# Swaps in an antibody Fv against late endosomal/lysosomal adaptor and MAPK and MTOR activator 5

The target, from Brachycera, with residues cited unprefixed: MEQQLEKVLAEIAARQDTVGALLANRQGLCLGTKGDIDPNVSGIGMAISEQVAKLELNATAPATICLYSGNKRCVIQKDGEITGVIFKQPTGTSATAPSN

The starting Fv, numbered sequentially along its heavy (H:) and light (L:) chains: VH: EVQLQQSGPELVQPGASVKISCKTSGYNFTDYSIHWVKQSHGKSLEWIGGIHVRYETPSYKQSFKDKATLTVDKSSSTAYMELNSLTSEDSAVYYCATTNLRYWGQGTLVTVSA VL: DILLTQSPAILSVSPGERVSFSCRASQSVAVFLHWFQQRINGSPRLLIEYATTLMSGIPSRFSGSGSGTDFTLTINSVESEDIADYYCQQEFDKPFTFGSGTKLEIK

Backbone model:
Amino acid sequence: MEQQLEKVLAEIAARQDTVGALLANRQGLCLGTKGDIDPNVSGIGMAISEQVAKLELNATAPATICLYSGNKRCVIQKDGEITGVIFKQPTGTSATAPSN
Amino acid sequence: EVQLQQSGPELVQPGASVKISCKTSGYNFTDYSIHWVKQSHGKSLEWIGGIHVRYETPSYKQSFKDKATLTVDKSSSTAYMELNSLTSEDSAVYYCATTNLRYWGQGTLVTVSA
Amino acid sequence: DILLTQSPAILSVSPGERVSFSCRASQSVAVFLHWFQQRINGSPRLLIEYATTLMSGIPSRFSGSGSGTDFTLTINSVESEDIADYYCQQEFDKPFTFGSGTKLEIK
Repeated sequence: MEQQLEKVLAEIAARQDTVGALLANRQGLCLGTKGDIDPNVSGIGMAISEQVAKLELNATAPATICLYSGNKRCVIQKDGEITGVIFKQPTGTSATAPSN
Repeated sequence: EVQLQQSGPELVQPGASVKISCKTSGYNFTDYSIHWVKQSHGKSLEWIGGIHVRYETPSYKQSFKDKATLTVDKSSSTAYMELNSLTSEDSAVYYCATTNLRYWGQGTLVTVSA
Repeated sequence: DILLTQSPAILSVSPGERVSFSCRASQSVAVFLHWFQQRINGSPRLLIEYATTLMSGIPSRFSGSGSGTDFTLTINSVESEDIADYYCQQEFDKPFTFGSGTKLEIK
């Protein structure tokens, strides 16, 4: 079971422009990460997904949430009892810290 | 400009502990992680662990779990690594670095005398 | 742990030559592979992040390529200031790991 989650997480992390990924369960517990990602943000991702659900959008599928800050994106997506938090930035562009 | 300033060289006896500081400036300290790297004999680099500053979440290479303790002081924008129970095998240069190892400190030489 | 194998251990070239550094991972690290330069008595310096992204302030003669298990750092036209040790590092799975390095020498 852990090996199947690991394969899914590795596949997510291999997607274009992905610089980090984590999976969380329904309780917000981090089930794993790829990249330099703080596992403690898993609960934040799940909580955001829960608050977005309260907007009562289309009931046929959970919302895909996209957050943008500069050239970075955070994609939060729920699939059943699992919430994915995917961090993206363009890999062909020079990435800089917010300083200098 | 981003700068990481480490504390100075340490000469210590076996069994002692040392606490290395890494003072940062030029960026928002809580937005990024700090990583620690060991370099023995000016050759191979070894990741010790890292700490995500905002929620103070450390992670360690298994071989360093009982050797190193990573902490931060947000009010002074300073990261710390404490090495305990030092042996001659702990003699090395130790570096701190930011997220993705983008910016590095100058290194801290730790020498454990026999 | 993901092993990174760098080859060769030493590259000896003339100024102006094109040189390539190889890094091979024991399993896929996707594009989570970074390249560093370390001059004598200096700290490591990030050159390339995520296999191909050239860091700000790094000369354009440096480039990176590859994904998965095979990665290459290239210097188009070597300059004397490029004398250094070069390391690859993966940040895909913990523990994060480094290659053993390749020393660049100028004839």

Nothing was measured experimentally; all structures and binding effects are computational predictions.

## S to Q at position H:33, F to D at position L:92

H:S33, in CDR-H1, hydrogen-bonded to D36. L:F92, in CDR-L3, lay against A10, A13 and K34 and shared a backbone hydrogen bond with G35.

The predicted effect was to weaken binding greatly, so the start remained the running best. The variant could not be placed reliably on the target. Aspartate probably suited the two helical alanines poorly, and glutamine may have crowded D36.

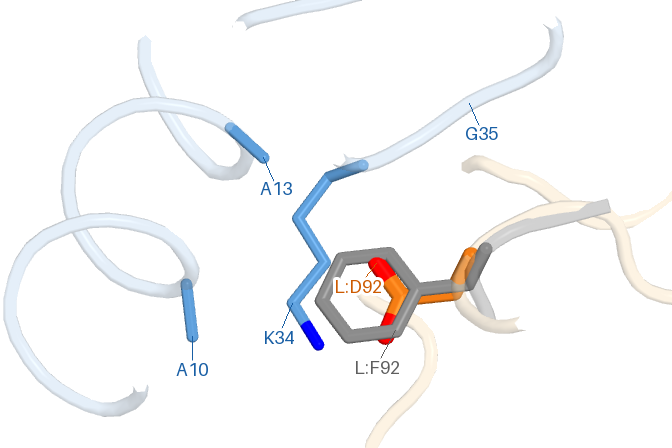
F to D at position L:92 near A10, A13, K34 and G35, laid onto the earlier pose, with the old side chain gray, the new one orange and target residues blue. Here and below, any dashes link polar atoms that lie close in one sampled model; only those that persist from model to model count as bonds in the text.

## T to G at position H:57, F to T at position L:92

H:T57, in CDR-H2, hydrogen-bonded to D38 and N40 and touched P39. L:F92 covered A10, A13 and K34.

Against the running best, this pair likely lost on binding by a wide margin. No dependable complex emerged. Glycine has no hydroxyl to offer and threonine covers less surface than a ring, so either swap could have been responsible.

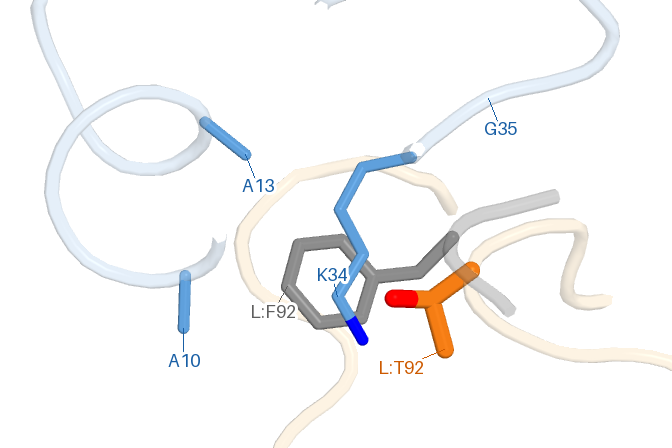
F to T at position L:92, with A10, A13, K34 and G35.

## Y to W at position H:32, Y to L at position H:103

H:Y32, in CDR-H1, rested on P98, and H:Y103, in CDR-H3, on A97.

These swaps were predicted to leave binding about unchanged, and were not kept. Neither new residue held a lasting contact, which suggested that touching the target's C-terminal tail contributed little.

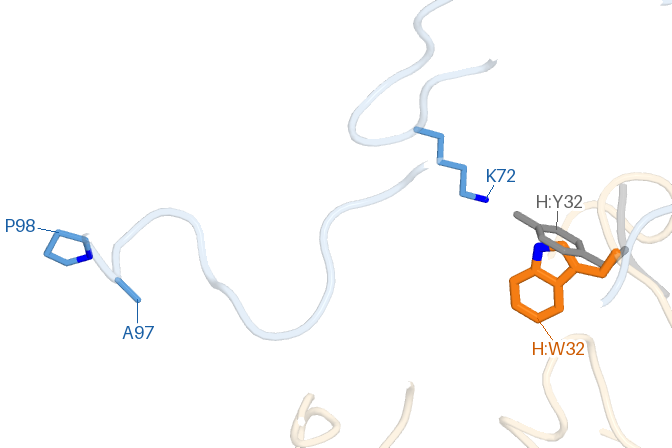
Y to W at position H:32, with K72, A97 and P98.

## S to L at position H:33, Y to L at position H:103

H:S33 supplied a hydrogen bond to D36, while H:Y103 touched A97.

In the model, the pair weakened binding. H:L33 only grazed D36 and D38, and H:L103 made no stable contact. The Fv shifted, and H:H52 lost D36 and I37, although H:N100 gained a backbone hydrogen bond to D36. Since H:L103 had been tolerated in the previous variant, the likelier cause was trading serine's small hydroxyl for a larger nonpolar group.

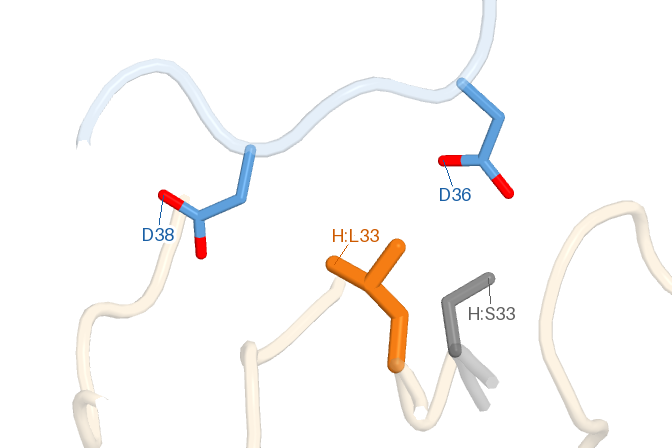
S to L at position H:33, with D36 and D38.

## Y to D at position L:50, M to L at position L:55

In CDR-L2, L:Y50 leaned on V19, and L:M55 brushed S94 and A95.

The variant likely lost heavily to the running best on binding, and its position on the target was uncertain. Replacing a ring with a charge beside nonpolar V19 was a plausible cause, though the second swap was not tested alone.

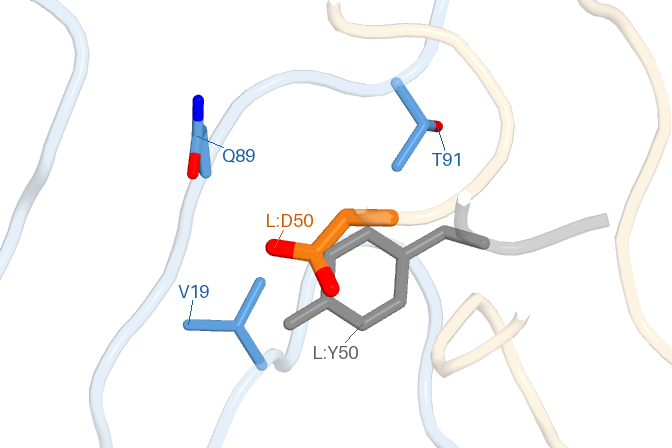
Y to D at position L:50, with V19, Q89 and T91.

## Y to K at position H:55, D to S at position L:93

H:Y55, in CDR-H2, lay against I44. L:D93, in CDR-L3, formed a salt bridge with K34 while sitting near the like-charged E6.

The pair was predicted to make a far poorer binder, with no trustworthy bound arrangement. Lysine may have suited the hydrophobic I44 badly, and serine could not keep the salt bridge. Any relief from repulsion by E6 apparently fell short.

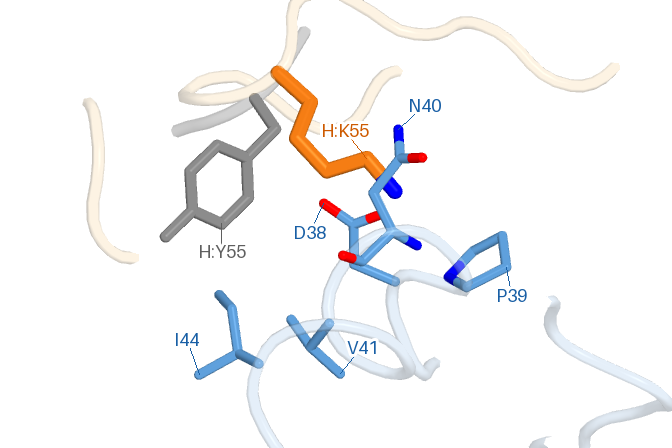
Y to K at position H:55, laid onto the earlier pose, with D38, P39, N40, V41 and I44.

## E to V at position L:49, F to Q at position L:92

The framework residue L:E49 skimmed Q89 and A95, while L:F92 sat on A10, A13 and K34.

The computed effect was to weaken binding sharply, and no convincing complex formed. Aspartate, threonine and glutamine at L:92 had now all accompanied large losses. Each came with another swap, but the pattern suggested that this patch needed the hydrophobic ring.

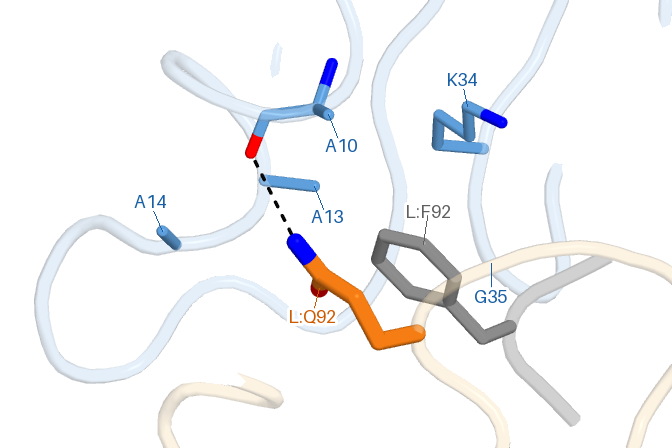
F to Q at position L:92, with A10, A13, A14, K34 and G35.

## H to F at position H:52, E to L at position L:91

H:H52, in CDR-H2, hydrogen-bonded to D36 and lay along D36, I37 and D38. L:E91, in CDR-L3, pressed against D36, putting two negative charges together.

Against the running best, this variant likely won on binding, and both swaps were carried forward. H:F52 covered the same three residues without the hydrogen bond, and L:L91 still touched D36. H:N100 gained a backbone hydrogen bond to D36, while L:F96 lost contact with it. Removing the repulsion while keeping the fit was a plausible explanation, though the credit could not be divided.

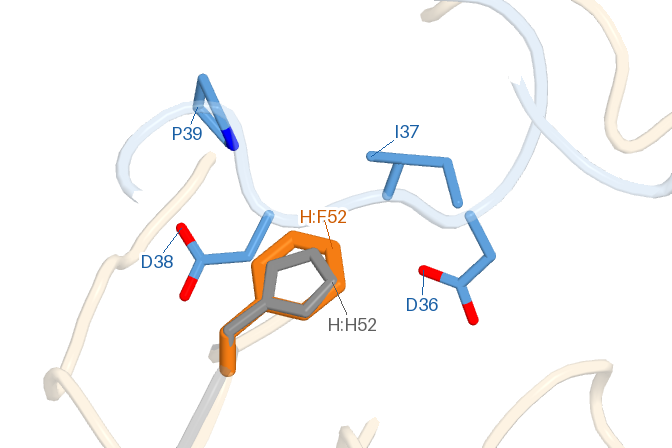
H to F at position H:52, with D36, I37, D38 and P39.

## Y to L at position H:32, V to N at position L:31

H:Y32 now only brushed K72 and P98. L:V31, in CDR-L1, had no persistent target contact.

These swaps were predicted to make a better binder, and both joined the running best. Neither new residue engaged the target consistently, so the contacts did not explain the gain.

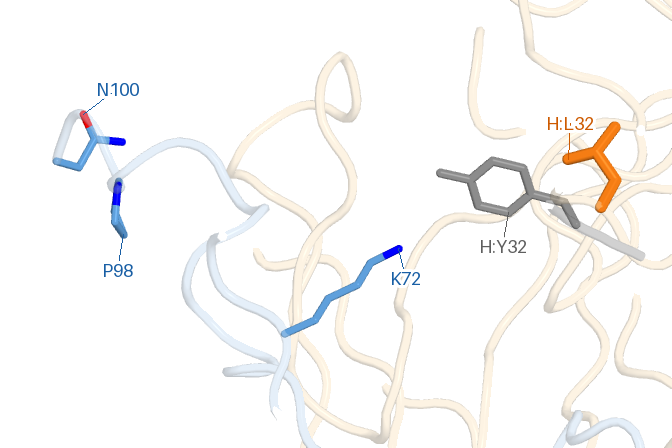
Y to L at position H:32, with the target's K72, P98 and N100.

## S to Y at position H:33, T to Y at position L:53

H:S33 still hydrogen-bonded to D36. L:T53, in CDR-L2, lightly touched T91 and G92.

The predicted result was much weaker binding. H:Y33 lay against D36 without the hydrogen bond, and L:Y53 reached T91 and S94. Meanwhile H:T57 lost P39 and L:L91 lost D36. A bulky ring at H:33 may have disturbed the fit around that loop.

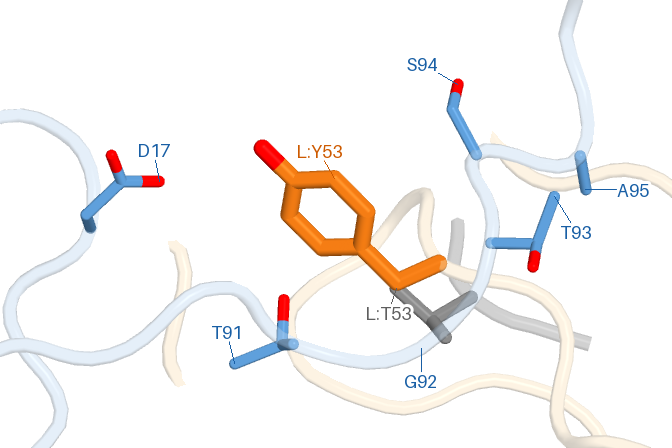
T to Y at position L:53, with D17 and T91 through A95.

## S to K at position H:33, F to L at position H:52

Both old residues met the same target loop, H:S33 bonding to D36 and H:F52 spanning D36, I37 and D38.

Against the running best, the pair likely lost badly on binding. H:K33 formed a salt bridge with D36, but H:L52 reached only D38, and H:T57 lost P39. The attractive charge apparently could not offset the poorer fit. Every replacement for H:S33 had been larger and had accompanied a loss, hinting at limited room.

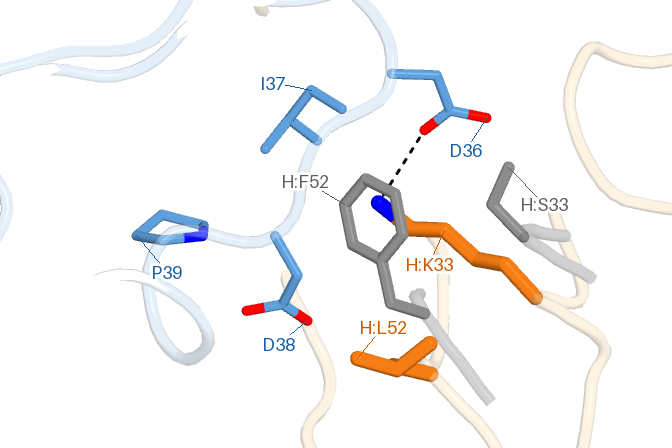
F to L at position H:52 and S to K at position H:33, with D36, I37, D38 and P39.

## F to H at position H:52, F to T at position L:32

H:F52 lay along D36, I37 and D38. L:F32, in CDR-L1, covered A13, V19 and G35.

The variant was predicted to be a poorer binder. The restored histidine hydrogen-bonded to D36 and the backbone of I37, but L:T32 only grazed A13. The Fv moved, bringing H:R102 onto Q89, while L:Y50 lost V19 and L:L91 lost D36. The added hydrogen bonds probably did not repay the lost hydrophobic contact.

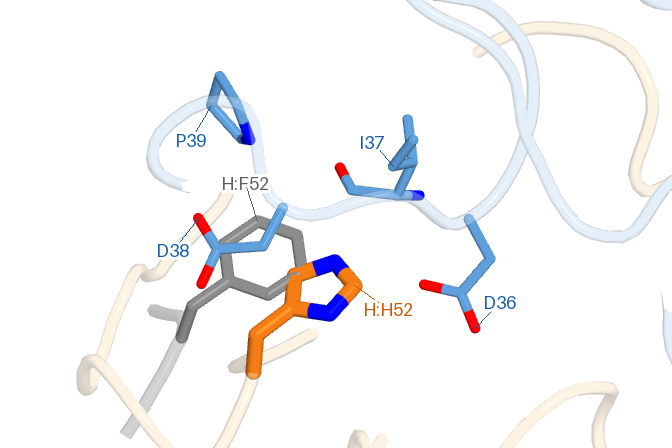
F to H at position H:52, with D36, I37, D38 and P39.

## Y to S at position L:50, S to T at position L:56

L:Y50 rested on V19, while L:S56, also in CDR-L2, had no regular contact with the target.

The modelled effect was to weaken binding. Neither new residue held the target, and as the Fv repositioned, H:T57 settled against D38 and L:L91 left D36. Serine was probably too short to cover V19.

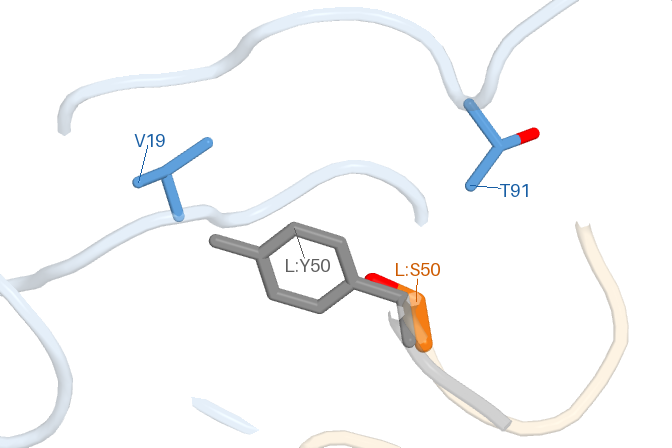
Y to S at position L:50, with V19 and T91.

## Y to T at position L:50, L to Y at position L:91

L:Y50 contacted V19, and L:L91 sat against D36.

Against the running best, this pair likely lost on binding. L:T50 did not hold V19, and L:Y91 merely brushed V19, G35 and D36. L:F96 regained D36 and H:T57 settled on D38, but H:Y55 lost N40. All three small replacements at L:50 had accompanied losses, suggesting that the ring's reach mattered, though tyrosine at L:91 may also have fitted poorly.

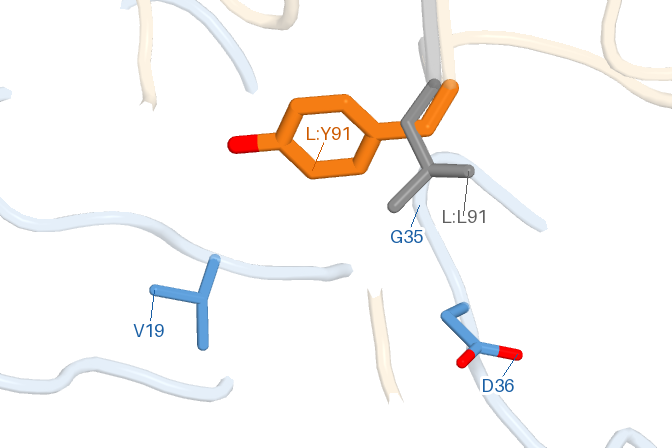
L to Y at position L:91, with V19, G35 and D36.

## F to W at position L:32, L to N at position L:91

L:F32 lay over A13, V19 and G35, with L:L91 against D36.

The swaps were predicted to leave a poorer binder, and were not kept. L:W32 extended its reach to T18, G20 and K34 and hydrogen-bonded to the backbone of A13, whereas L:N91 only skimmed G35 and D36. Losing leucine's snug fit may have outweighed those additions, or tryptophan may have been too large.

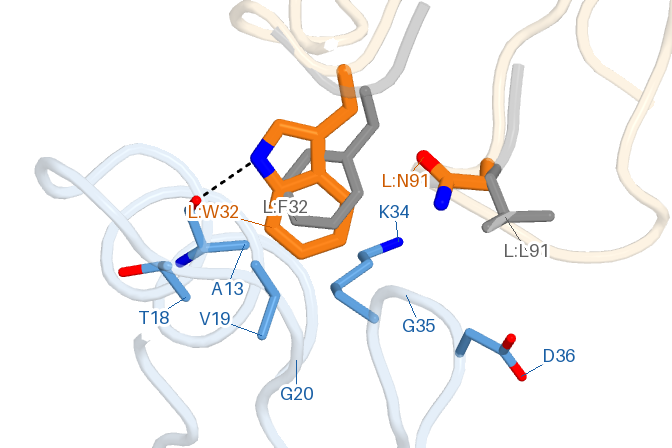
F to W at position L:32 and L to N at position L:91, with A13, T18, V19, G20, K34, G35 and D36.

## The final design

The overall best carried H:L32, H:F52, L:N31 and L:L91. It was predicted to bind better than the start, with moderate confidence in the modelled interface.

Its sequence was: VH: EVQLQQSGPELVQPGASVKISCKTSGYNFTDLSIHWVKQSHGKSLEWIGGIFVRYETPSYKQSFKDKATLTVDKSSSTAYMELNSLTSEDSAVYYCATTNLRYWGQGTLVTVSA VL: DILLTQSPAILSVSPGERVSFSCRASQSVANFLHWFQQRINGSPRLLIEYATTLMSGIPSRFSGSGSGTDFTLTINSVESEDIADYYCQQLFDKPFTFGSGTKLEIK

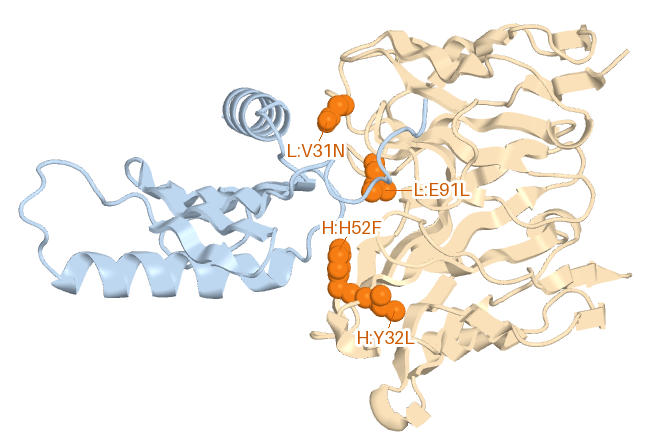
The whole final complex, with the target pale blue, the binder pale orange and side chains that differ from the start as orange spheres.

## What this target wants from a binder

The predictions favored a close fit around D36, with hydrogen bonds from the small H:S33, from H:H35 and from the backbone of H:N100. Beside these, they favored a phenyl ring at H:52 and a medium-sized nonpolar residue at L:91.

Around that centre, they favored aromatic rings on largely nonpolar patches: L:F92 on A10 and A13, L:F32 on A13 and V19, L:Y50 on V19, and H:Y55 on V41 and I44. They also favored keeping the hydroxyl of H:T57 for D38 and N40, and the negative charge of L:D93 for K34. Contact with the tail at A97 and P98 seemed dispensable.

The predictions argued against enlarging H:33, placing an acid beside D36, or trading those rings for smaller polar or charged side chains. An extra salt bridge or hydrogen bond was no guarantee of better predicted binding when neighbouring contacts were lost. Because the swaps all came in pairs, these preferences for individual positions remained inferences.